# Side-chain substitutions in a minibinder for the minor tail protein

The target is the minor tail protein.

Target sequence: MDAFTAICEVINAIPDFFREKRLVRNEVRQGWSDETVVLSQAEIAVKVARALLHRLGDRGYQVVWLPPVNEDEFGTRTVQVPLSFQPWADGEVRLNEHGTGVVIAHVPSRLPIRDAPQLAAALLAAHRATRTKPV

Starting binder sequence: SPEIDAELRKKVDKVQAAFRLLRELVGEGKDPSAVRAEMDKLQDEALDFVKNEPDAYKFAKAFFDEYNKEADELIEAAKKR

This is the structural model for those sequences.
């Protein structure tokens, strides 16, 4: 299943897309009541974002923030990999000169699972950099 | 220990700075021998600092071994030019 179809299915599965029940103060009844309210554009955006973040995983997708790609003083494009067990220095993903490969440096082969997302995000950031054309 | 990590970071920063200078000298066709030796000295100081911290020592040693490999490859490549 591609990402477009997965996103569409998650959004289409949201119940009562434009509405939700809320406890609201009712001045006539002197208390609180359940009312169905029509959501604003901003509230719908929150509902959609929450659904995507919680439900895309069921379809094999995960939303990740891609770290910046830096360029060192020698022109090498690199991405830093923070590591919990190595707080004194980052690991690194380096693009080769032609953008056809990567080198993973200073990341041990036995990686604690809590550090796996940082390495994965760095690899994805490096890959994205090779697909972006200069303006 | 946050205090040990902060001090080790300072010592690692010095090794990384020495490597950057080494790479610059090699790229300019200059003799890197003094900087290569300083890089080893700085590594020894960092490893001595954590000699009683088995995990920090292990990871720092592996970290420096990668830098040493890169440094030696840069120097060897420059000799073949």
């Amino acid at each position: 299943m591609d990402a477009f179809t997965a996103i569409c299915e998650v959004i289409n599965a949201i119940p009562d897309f434009f509405r939700e029940k809320r406890l609201v103060r009712n001045e006539v009844r002197q208390g609180w009541s359940d009312e169905t309210v029509v959501l604003s554009q901003a509230e719908i955006a929150v509902k959609v974002a929450r659904a995507l973040l919680h439900r895309l995983g069921d379809r094999g997708y995960q939303v990740v923030w891609l770290p910046p790609v830096n360029e060192d003083e020698f022109g090498t494009r690199t991405v830093q990999v923070p590591l919990s067990f190595q707080p004194w220095a980052d690991g690194e993903v380096r693009l080769n000169e032609h953008g056809t490969g990567v080198v993973i440096a200073h990341v041990p082969s036995r990686l604690p699972i809590r550090d796996a997302p940082q390495l994965a995000a760095a690899l994805l950031a490096a890959h994205r950099a090779t697909r972006t054309k200069p303006v | 220990s946050p205090e040990i990590d902060a001090e080790l970071r300072k010592k690692v920063d010095k090794v990384q700075a020495a490597f950057r200078l080494l790479r610059e000298l090699v790229g300019e066709g200059k003799d890197p021998s003094a900087v290569r030796a300083e890089m080893d000295k700085l590594q020894d100081e960092a490893l001595d600092f954590v000699k009683n911290e088995p995990d920090a020592y292990k990871f720092a040693k592996a970290f420096f071994d990668e830098y040493n490999k890169e440094a030696d490859e840069l120097i060897e490549a420059a000799k073949k030019r």

All structures and effects here are computed rather than measured, with each effect resting on how a structure prediction model rates the interface.

## The binder's helices 1 and 3

The first step makes the substitution Phe63Leu in helix 3 of the starting binder, and it is predicted to destabilize the complex. Phe63 rests against the target's Trp88, Ala89 and His106, whereas the leucine variant cannot be placed reliably on the target. Leucine is also hydrophobic, but it is smaller and not flat, so it may fit this surface less well. The starting design remains the running best.

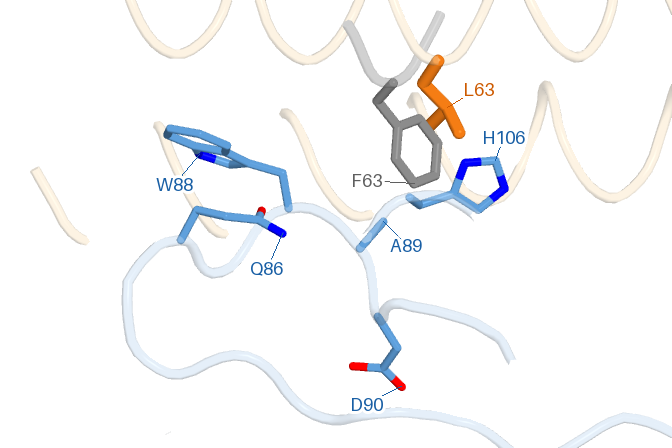
Phe63Leu beside the target's Trp88, Ala89 and His106, with the old side chain in gray, the new one in orange and target residues in blue. Each close-up shows one of several predicted models, with close polar atoms joined by dashes; some don't hold up in repeat predictions, and the text doesn't count them.

Next, Arg23Trp in helix 1 is paired with Glu66Asn in helix 3, and the predicted effect is negative. In the running best, Arg23 touches the target's Phe74, while Glu66 lies against the target's His106 and hydrogen bonds to its backbone. The variant's binding geometry is uncertain, so the cost cannot be assigned to either the bulky tryptophan or the shorter, uncharged asparagine.

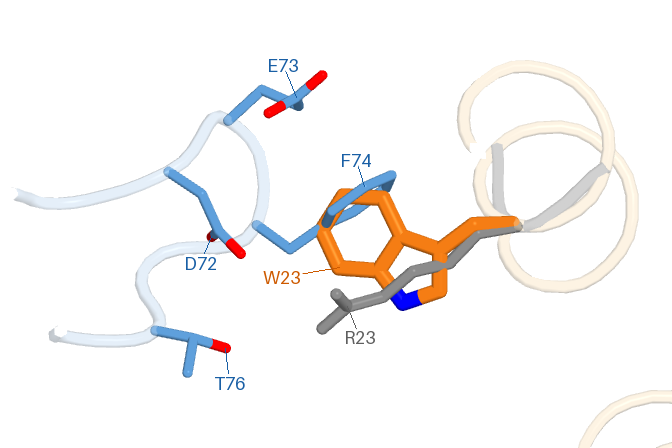
Arg23Trp near the target's Asp72, Glu73 and Phe74, with the variant laid onto the earlier design's pose.

Arg9Tyr together with Phe63His is predicted to destabilize the complex greatly. Arg9, in helix 1, hydrogen bonds to the backbone of the target's Pro87, and both it and Phe63 contact the target's Trp88. No dependable arrangement emerges for the variant. Disturbing both neighbors of that tryptophan is a plausible cause, although this step does not separate their shares.

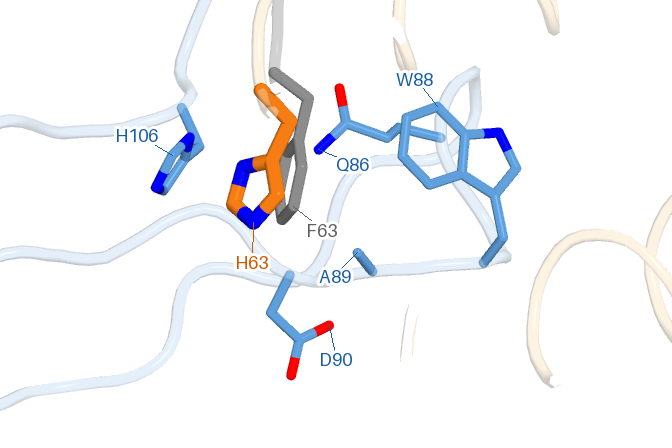
Phe63His near the target's Trp88, Ala89 and His106, with the variant superimposed on the earlier design's pose.

## The target's Glu73 and Phe74

The predicted effect of Glu24His, in helix 1, is positive. Glu24 has no consistent partner on the target, but His24 settles against the target's Phe74. An imidazole ring probably makes a better neighbor for this aromatic side chain than a carboxylate, which prefers to stay in water.

Other binder contacts shift too. Arg20 now lies against the target's Asp72 and Phe74, Arg23 leaves Phe74, and Arg9 gains a salt bridge to the target's Asp90, so the benefit may be spread across the interface. The design with His24 becomes the running best.

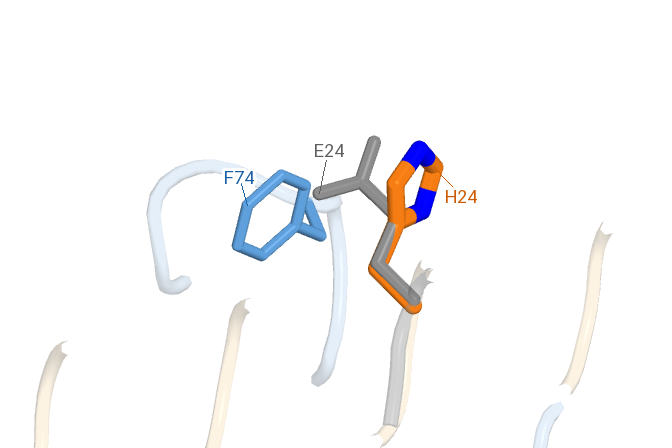
Glu24His next to the target's Phe74, with the old binder laid onto the new pose.

Combining Arg20His with His24Val, a turn apart on helix 1, is predicted to destabilize the complex. Both new side chains still touch the target's Phe74, and His20 also reaches Glu73, but without the salt bridge that arginine makes there. Elsewhere in the binder, Arg9 loses its bridge to Asp90 and Leu21 loses contact with Phe74. The binder's Arg23 returns to Phe74 and escapes the like charge of the target's Arg94, which apparently does not make up for the losses.

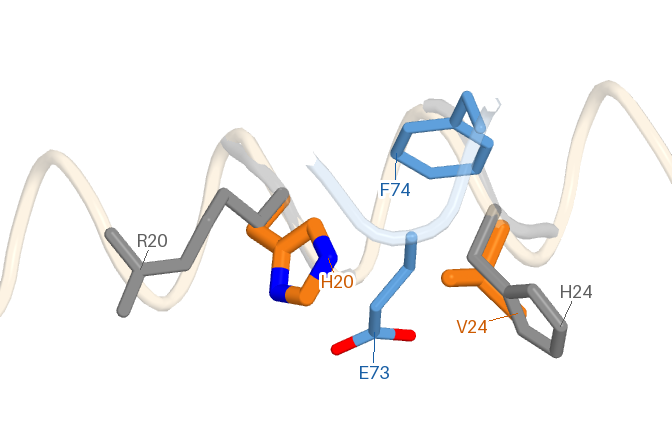
Arg20His and His24Val beside the target's Glu73 and Phe74, with the old binder laid onto the new pose.

Arg20Met, made alone, has a strongly negative predicted effect. Methionine preserves the packing against the target's Asp72 and Phe74 but gives up Glu73, salt bridge included. Since a long, flexible, neutral side chain serves so poorly, the charged tip of arginine appears to supply much of this position's value.

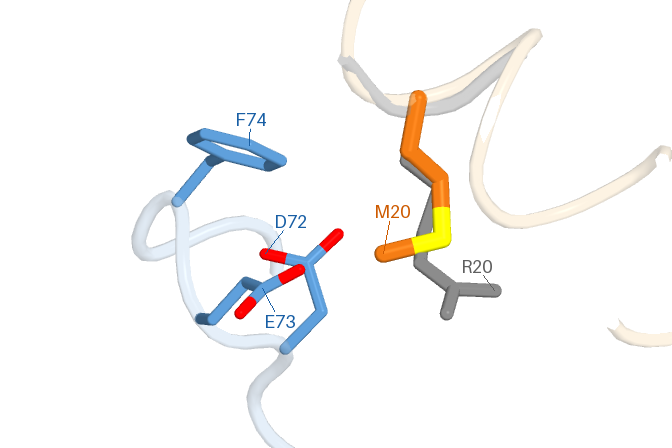
Arg20Met with the target's Asp72, Glu73 and Phe74.

## The target loop around Trp88

The next step puts Ala60Leu and Phe63Pro into helix 3, and the predicted effect is about neutral. Leu60 touches the target's Trp88, as alanine does. Pro63 keeps the target's Ala89 and picks up Gln86, but does not reach Trp88 or His106. The binder's Phe19 and Glu70 take up contact with His106, while Asp5 parts from the target's Pro87 and Arg9 loses its salt bridge.

Proline usually strains a helix, and the contacts do not fully explain why this pair is tolerated when Phe63Leu is not. The larger Leu60 or the new His106 contacts may compensate. The running best stays as it is.

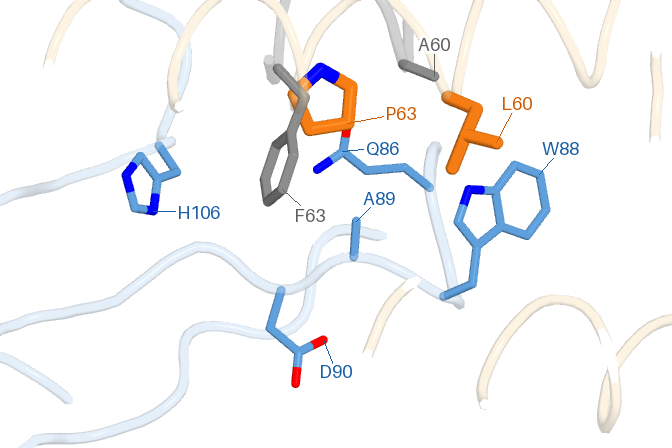
Phe63Pro and Ala60Leu among the target's Gln86, Trp88, Ala89 and His106.

Asp5Met, near the start of helix 1, comes with the reversal His24Glu, and the pair is predicted to destabilize the complex. Met5 keeps the contact with the target's Pro87, and this time Glu24 does touch Phe74, so the partners are unchanged. The result agrees with the earlier preference for histidine over glutamate at position 24, though methionine may also contribute.

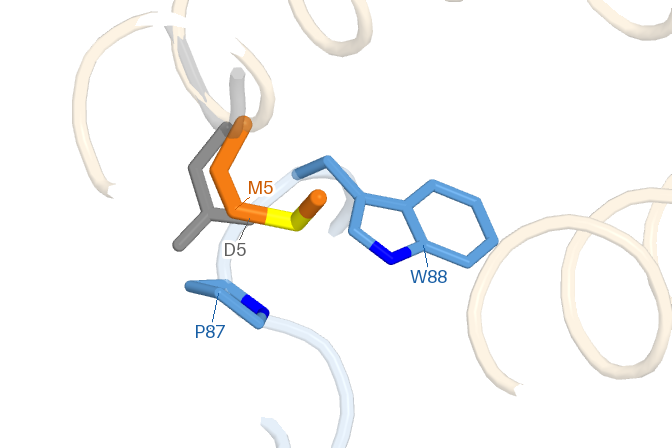
Asp5Met beside the target's Pro87 and Trp88.

With Arg9Trp, the predicted effect is negative and large. Arg9 hydrogen bonds to the backbone of the target's Pro87, lies along Trp88 and pairs with Asp90. Tryptophan offers a broad surface but has neither the positive charge nor the flexible reach for that combination. This explanation is an inference, since the model finds no trustworthy placement for the variant.

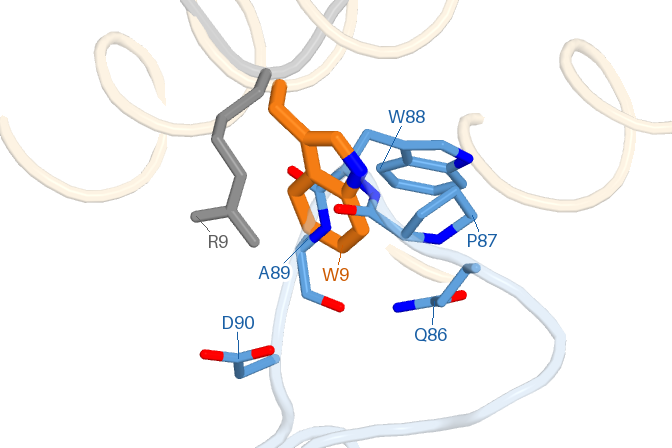
Arg9Trp near the target's Pro87, Trp88 and Asp90, with the variant laid onto the earlier design's pose.

## The middle of the binder's helix 1

Phe19Glu is predicted to leave the stability of the complex about the same. Phe19 only grazes the target's Arg94. A glutamate might be expected to pair with that arginine, yet Glu19 finds no lasting partner, and the binder's Glu70 loses its own salt bridge to Arg94. Placing opposite charges near each other does not guarantee a bridge, and the substitution is not kept.

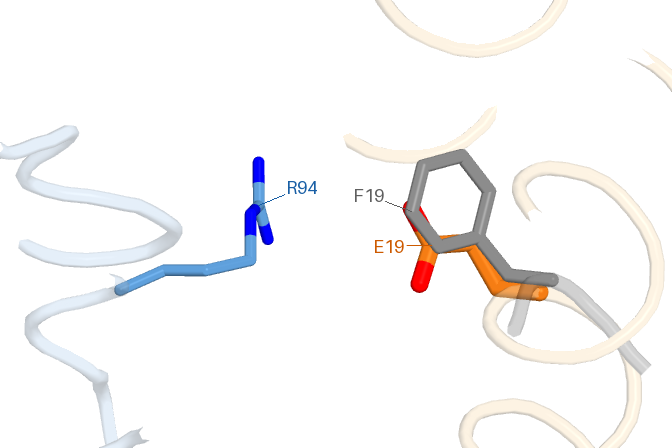
Phe19Glu and the target's Arg94.

One residue along, Arg20Lys is predicted to destabilize the complex. Lysine retains the positive charge and the contact with the target's Phe74, but it loses Asp72 and Glu73, and the binder's Arg9 no longer bridges to Asp90. Charge alone therefore seems insufficient. Arginine's greater length and flat guanidinium group probably let it pack and form the salt bridge at the same time.

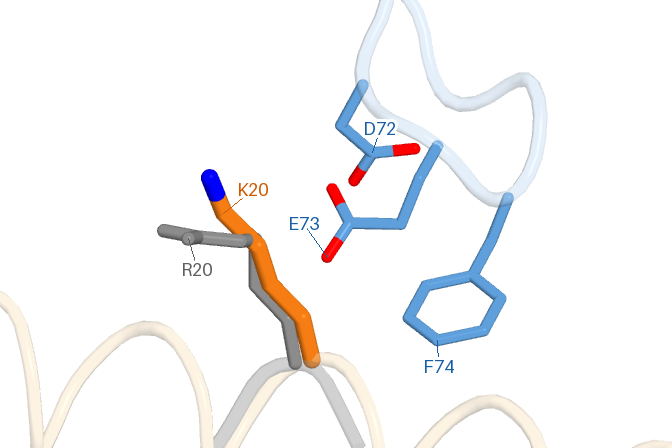
Arg20Lys with the target's Asp72, Glu73 and Phe74.

## The target's rings: Trp88, His106 and Phe74

Phe59Gly and Tyr67Arg, both in helix 3, are together predicted to stabilize the complex. Phe59 lies against the target's Phe85 and Trp88, whereas glycine merely brushes Trp88. Arg67 keeps tyrosine's packing against the target's His106 and adds a hydrogen bond to it, and the binder's Gln16 also gains a hydrogen bond to that histidine.

The polar contacts may outweigh the lost packing, or removing a bulky ring may let the helix seat more comfortably. Neither substitution is tested alone, so the credit belongs to the pair. Both join His24 in the running best.

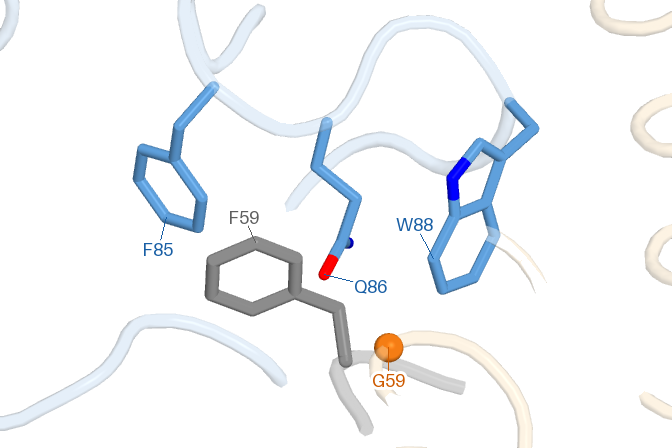
Phe59Gly near the target's Phe85, Gln86 and Trp88.

For Asp5Leu with Ala17Val, in helix 1, the predicted effect is negative. Leu5 touches the target's Pro87 as aspartate does, Val17 stays at the fringe of Glu73 as alanine does, and the binder's Phe63 adds a contact with Gln86. These contacts do not explain the decline. Valine's lower preference for helices is one possibility, and the loss of the charge at position 5 is another.

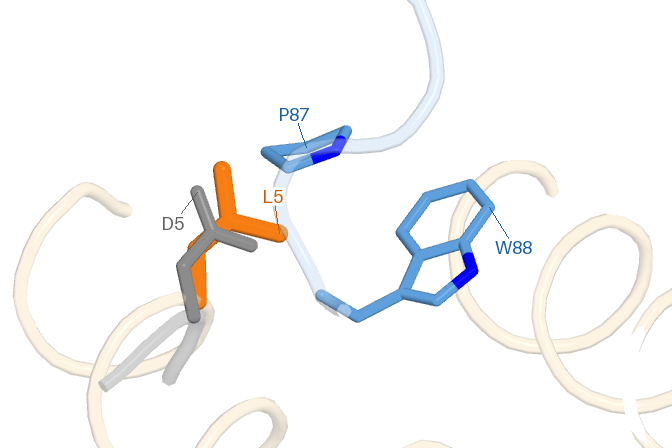
Asp5Leu beside the target's Pro87 and Trp88.

Arg20His returns, now with Leu21Val, and this step is predicted to destabilize the complex severely. Val21 maintains leucine's contact with the target's Phe74. His20, however, only skims Phe74 and Glu92, leaving Asp72 and the Glu73 salt bridge behind. Every replacement for Arg20 so far loses that bridge, which makes it a likely cause, although the shorter valine may add to the cost.

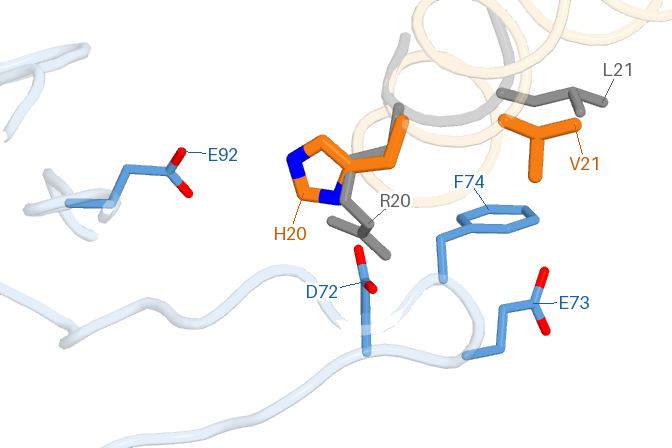
Arg20His and Leu21Val with the target's Asp72, Glu73, Phe74 and Glu92.

Leu8Phe, in helix 1, has a negative predicted effect. Both side chains rest on the target's Trp88, so no lost partner accounts for the difference. The rigid ring may fit the available space less well than leucine, a reminder that an aromatic target residue does not always favor an aromatic neighbor.

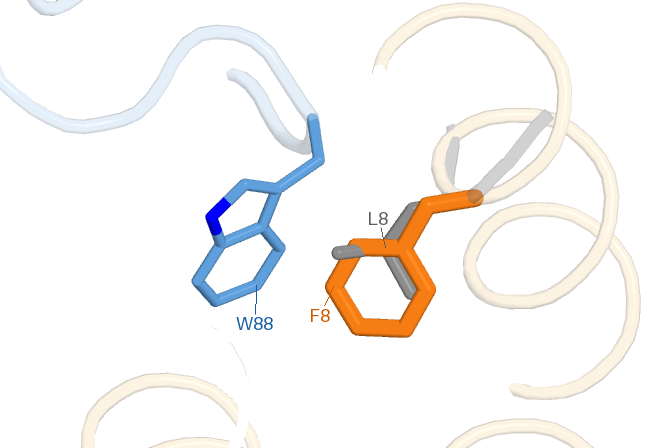
Leu8Phe against the target's Trp88.

## The target's His106 and Asp90 regions

Arg67Asp reverses a charge in helix 3 and is predicted to stabilize the complex. Asp67 still hydrogen bonds to the target's His106 but no longer packs against it, and the binder's Gln16 loses its bond there. Meanwhile the neighboring Glu66 settles against the target's Ala105 and His106, recovering the hydrogen bond to the His106 backbone that it makes in the starting design.

A short side chain at position 67 may leave room for Glu66 to approach, and a carboxylate is a good acceptor for a histidine's hydrogen bond. Asp67 is carried forward with His24 and Gly59 in the running best.

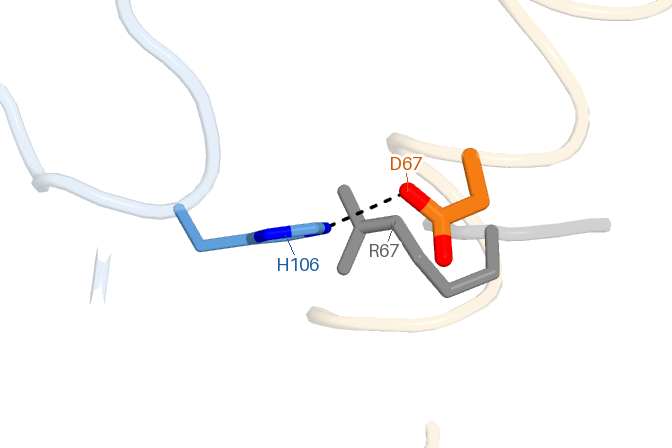
Arg67Asp beside the target's His106.

Leu21Phe with Glu66Ser is predicted to make little difference to the complex. Phe21 takes over leucine's contact with the target's Phe74. Ser66 hardly reaches His106 and gives up both Ala105 and the backbone hydrogen bond. Either a gain at position 21 offsets a loss at 66, or the Glu66 contacts matter less than the previous step suggests. The running best is unchanged.

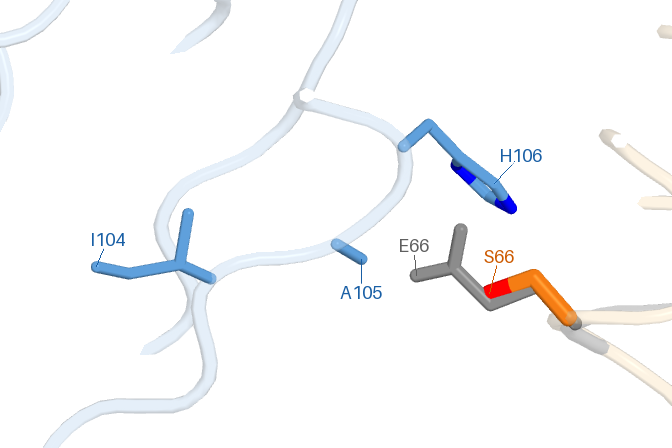
Glu66Ser near the target's Ile104, Ala105 and His106.

The predicted effect of Arg9Asn, in helix 1, is strongly negative. In the running best, Arg9 runs along the target's Trp88 and Ala89 while bonding to the Pro87 backbone and to Asp90. The variant has no well-defined bound position. Asparagine can donate hydrogen bonds, but it is uncharged and probably too short to span this loop.

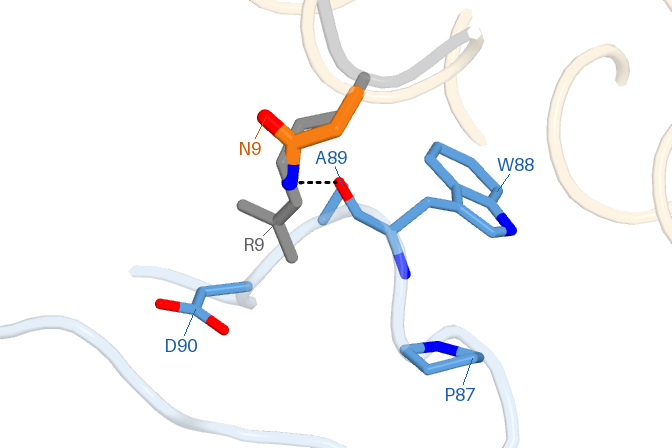
Arg9Asn near the target's Pro87, Trp88, Ala89 and Asp90, with the variant superimposed on the earlier design's pose.

## The whole interface

The best design overall carries Glu24His, Phe59Gly and Tyr67Asp relative to the start. Together they are predicted to stabilize the complex greatly, and the interface is modelled with confidence.

Final binder sequence: SPEIDAELRKKVDKVQAAFRLLRHLVGEGKDPSAVRAEMDKLQDEALDFVKNEPDAYKGAKAFFDEDNKEADELIEAAKKR

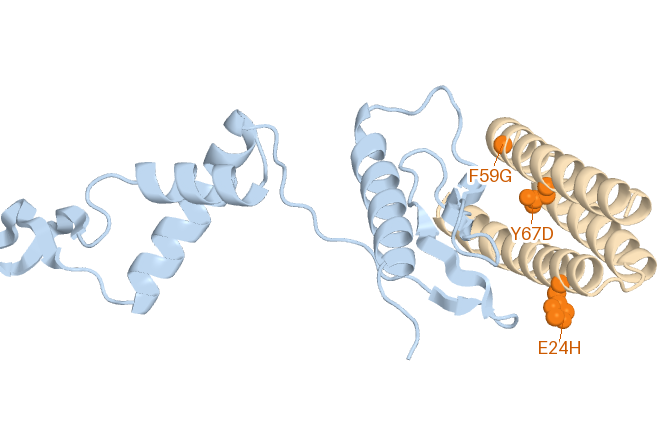
The final complex, with the target in pale blue, the binder in pale orange and the side chains that differ from the start as orange spheres.

The predictions favor a binder whose helix 1 holds the target through arginines at positions 9 and 20. Arg9 spans the target loop from Pro87 to Asp90, and Arg20 covers Asp72 to Phe74, each combining packing with a salt bridge. Around the target's Phe74, they favor histidine over glutamate at binder position 24, alongside a hydrophobic residue such as Leu21. The target's Trp88 is met by the binder's nonpolar Leu8, Val12 and Phe63, while position 59 can be as small as glycine, at least alongside a change at 67.

On helix 3, the target's His106 is best served by a short hydrogen-bonding partner, with aspartate preferred to arginine at position 67. The binder's Glu66 bonds to the His106 backbone and Glu70 pairs with the target's Arg94, although each interaction is lost in a variant with about the same predicted stability.

Above all, the predictions argue against replacing Arg9 or Arg20, even with lysine in the case of Arg20. They also disfavor phenylalanine at position 8 and leucine at 63 as single changes. Hydrophobic residues at position 5 appear only in pairs with negative predicted effects, so the case against them is less certain.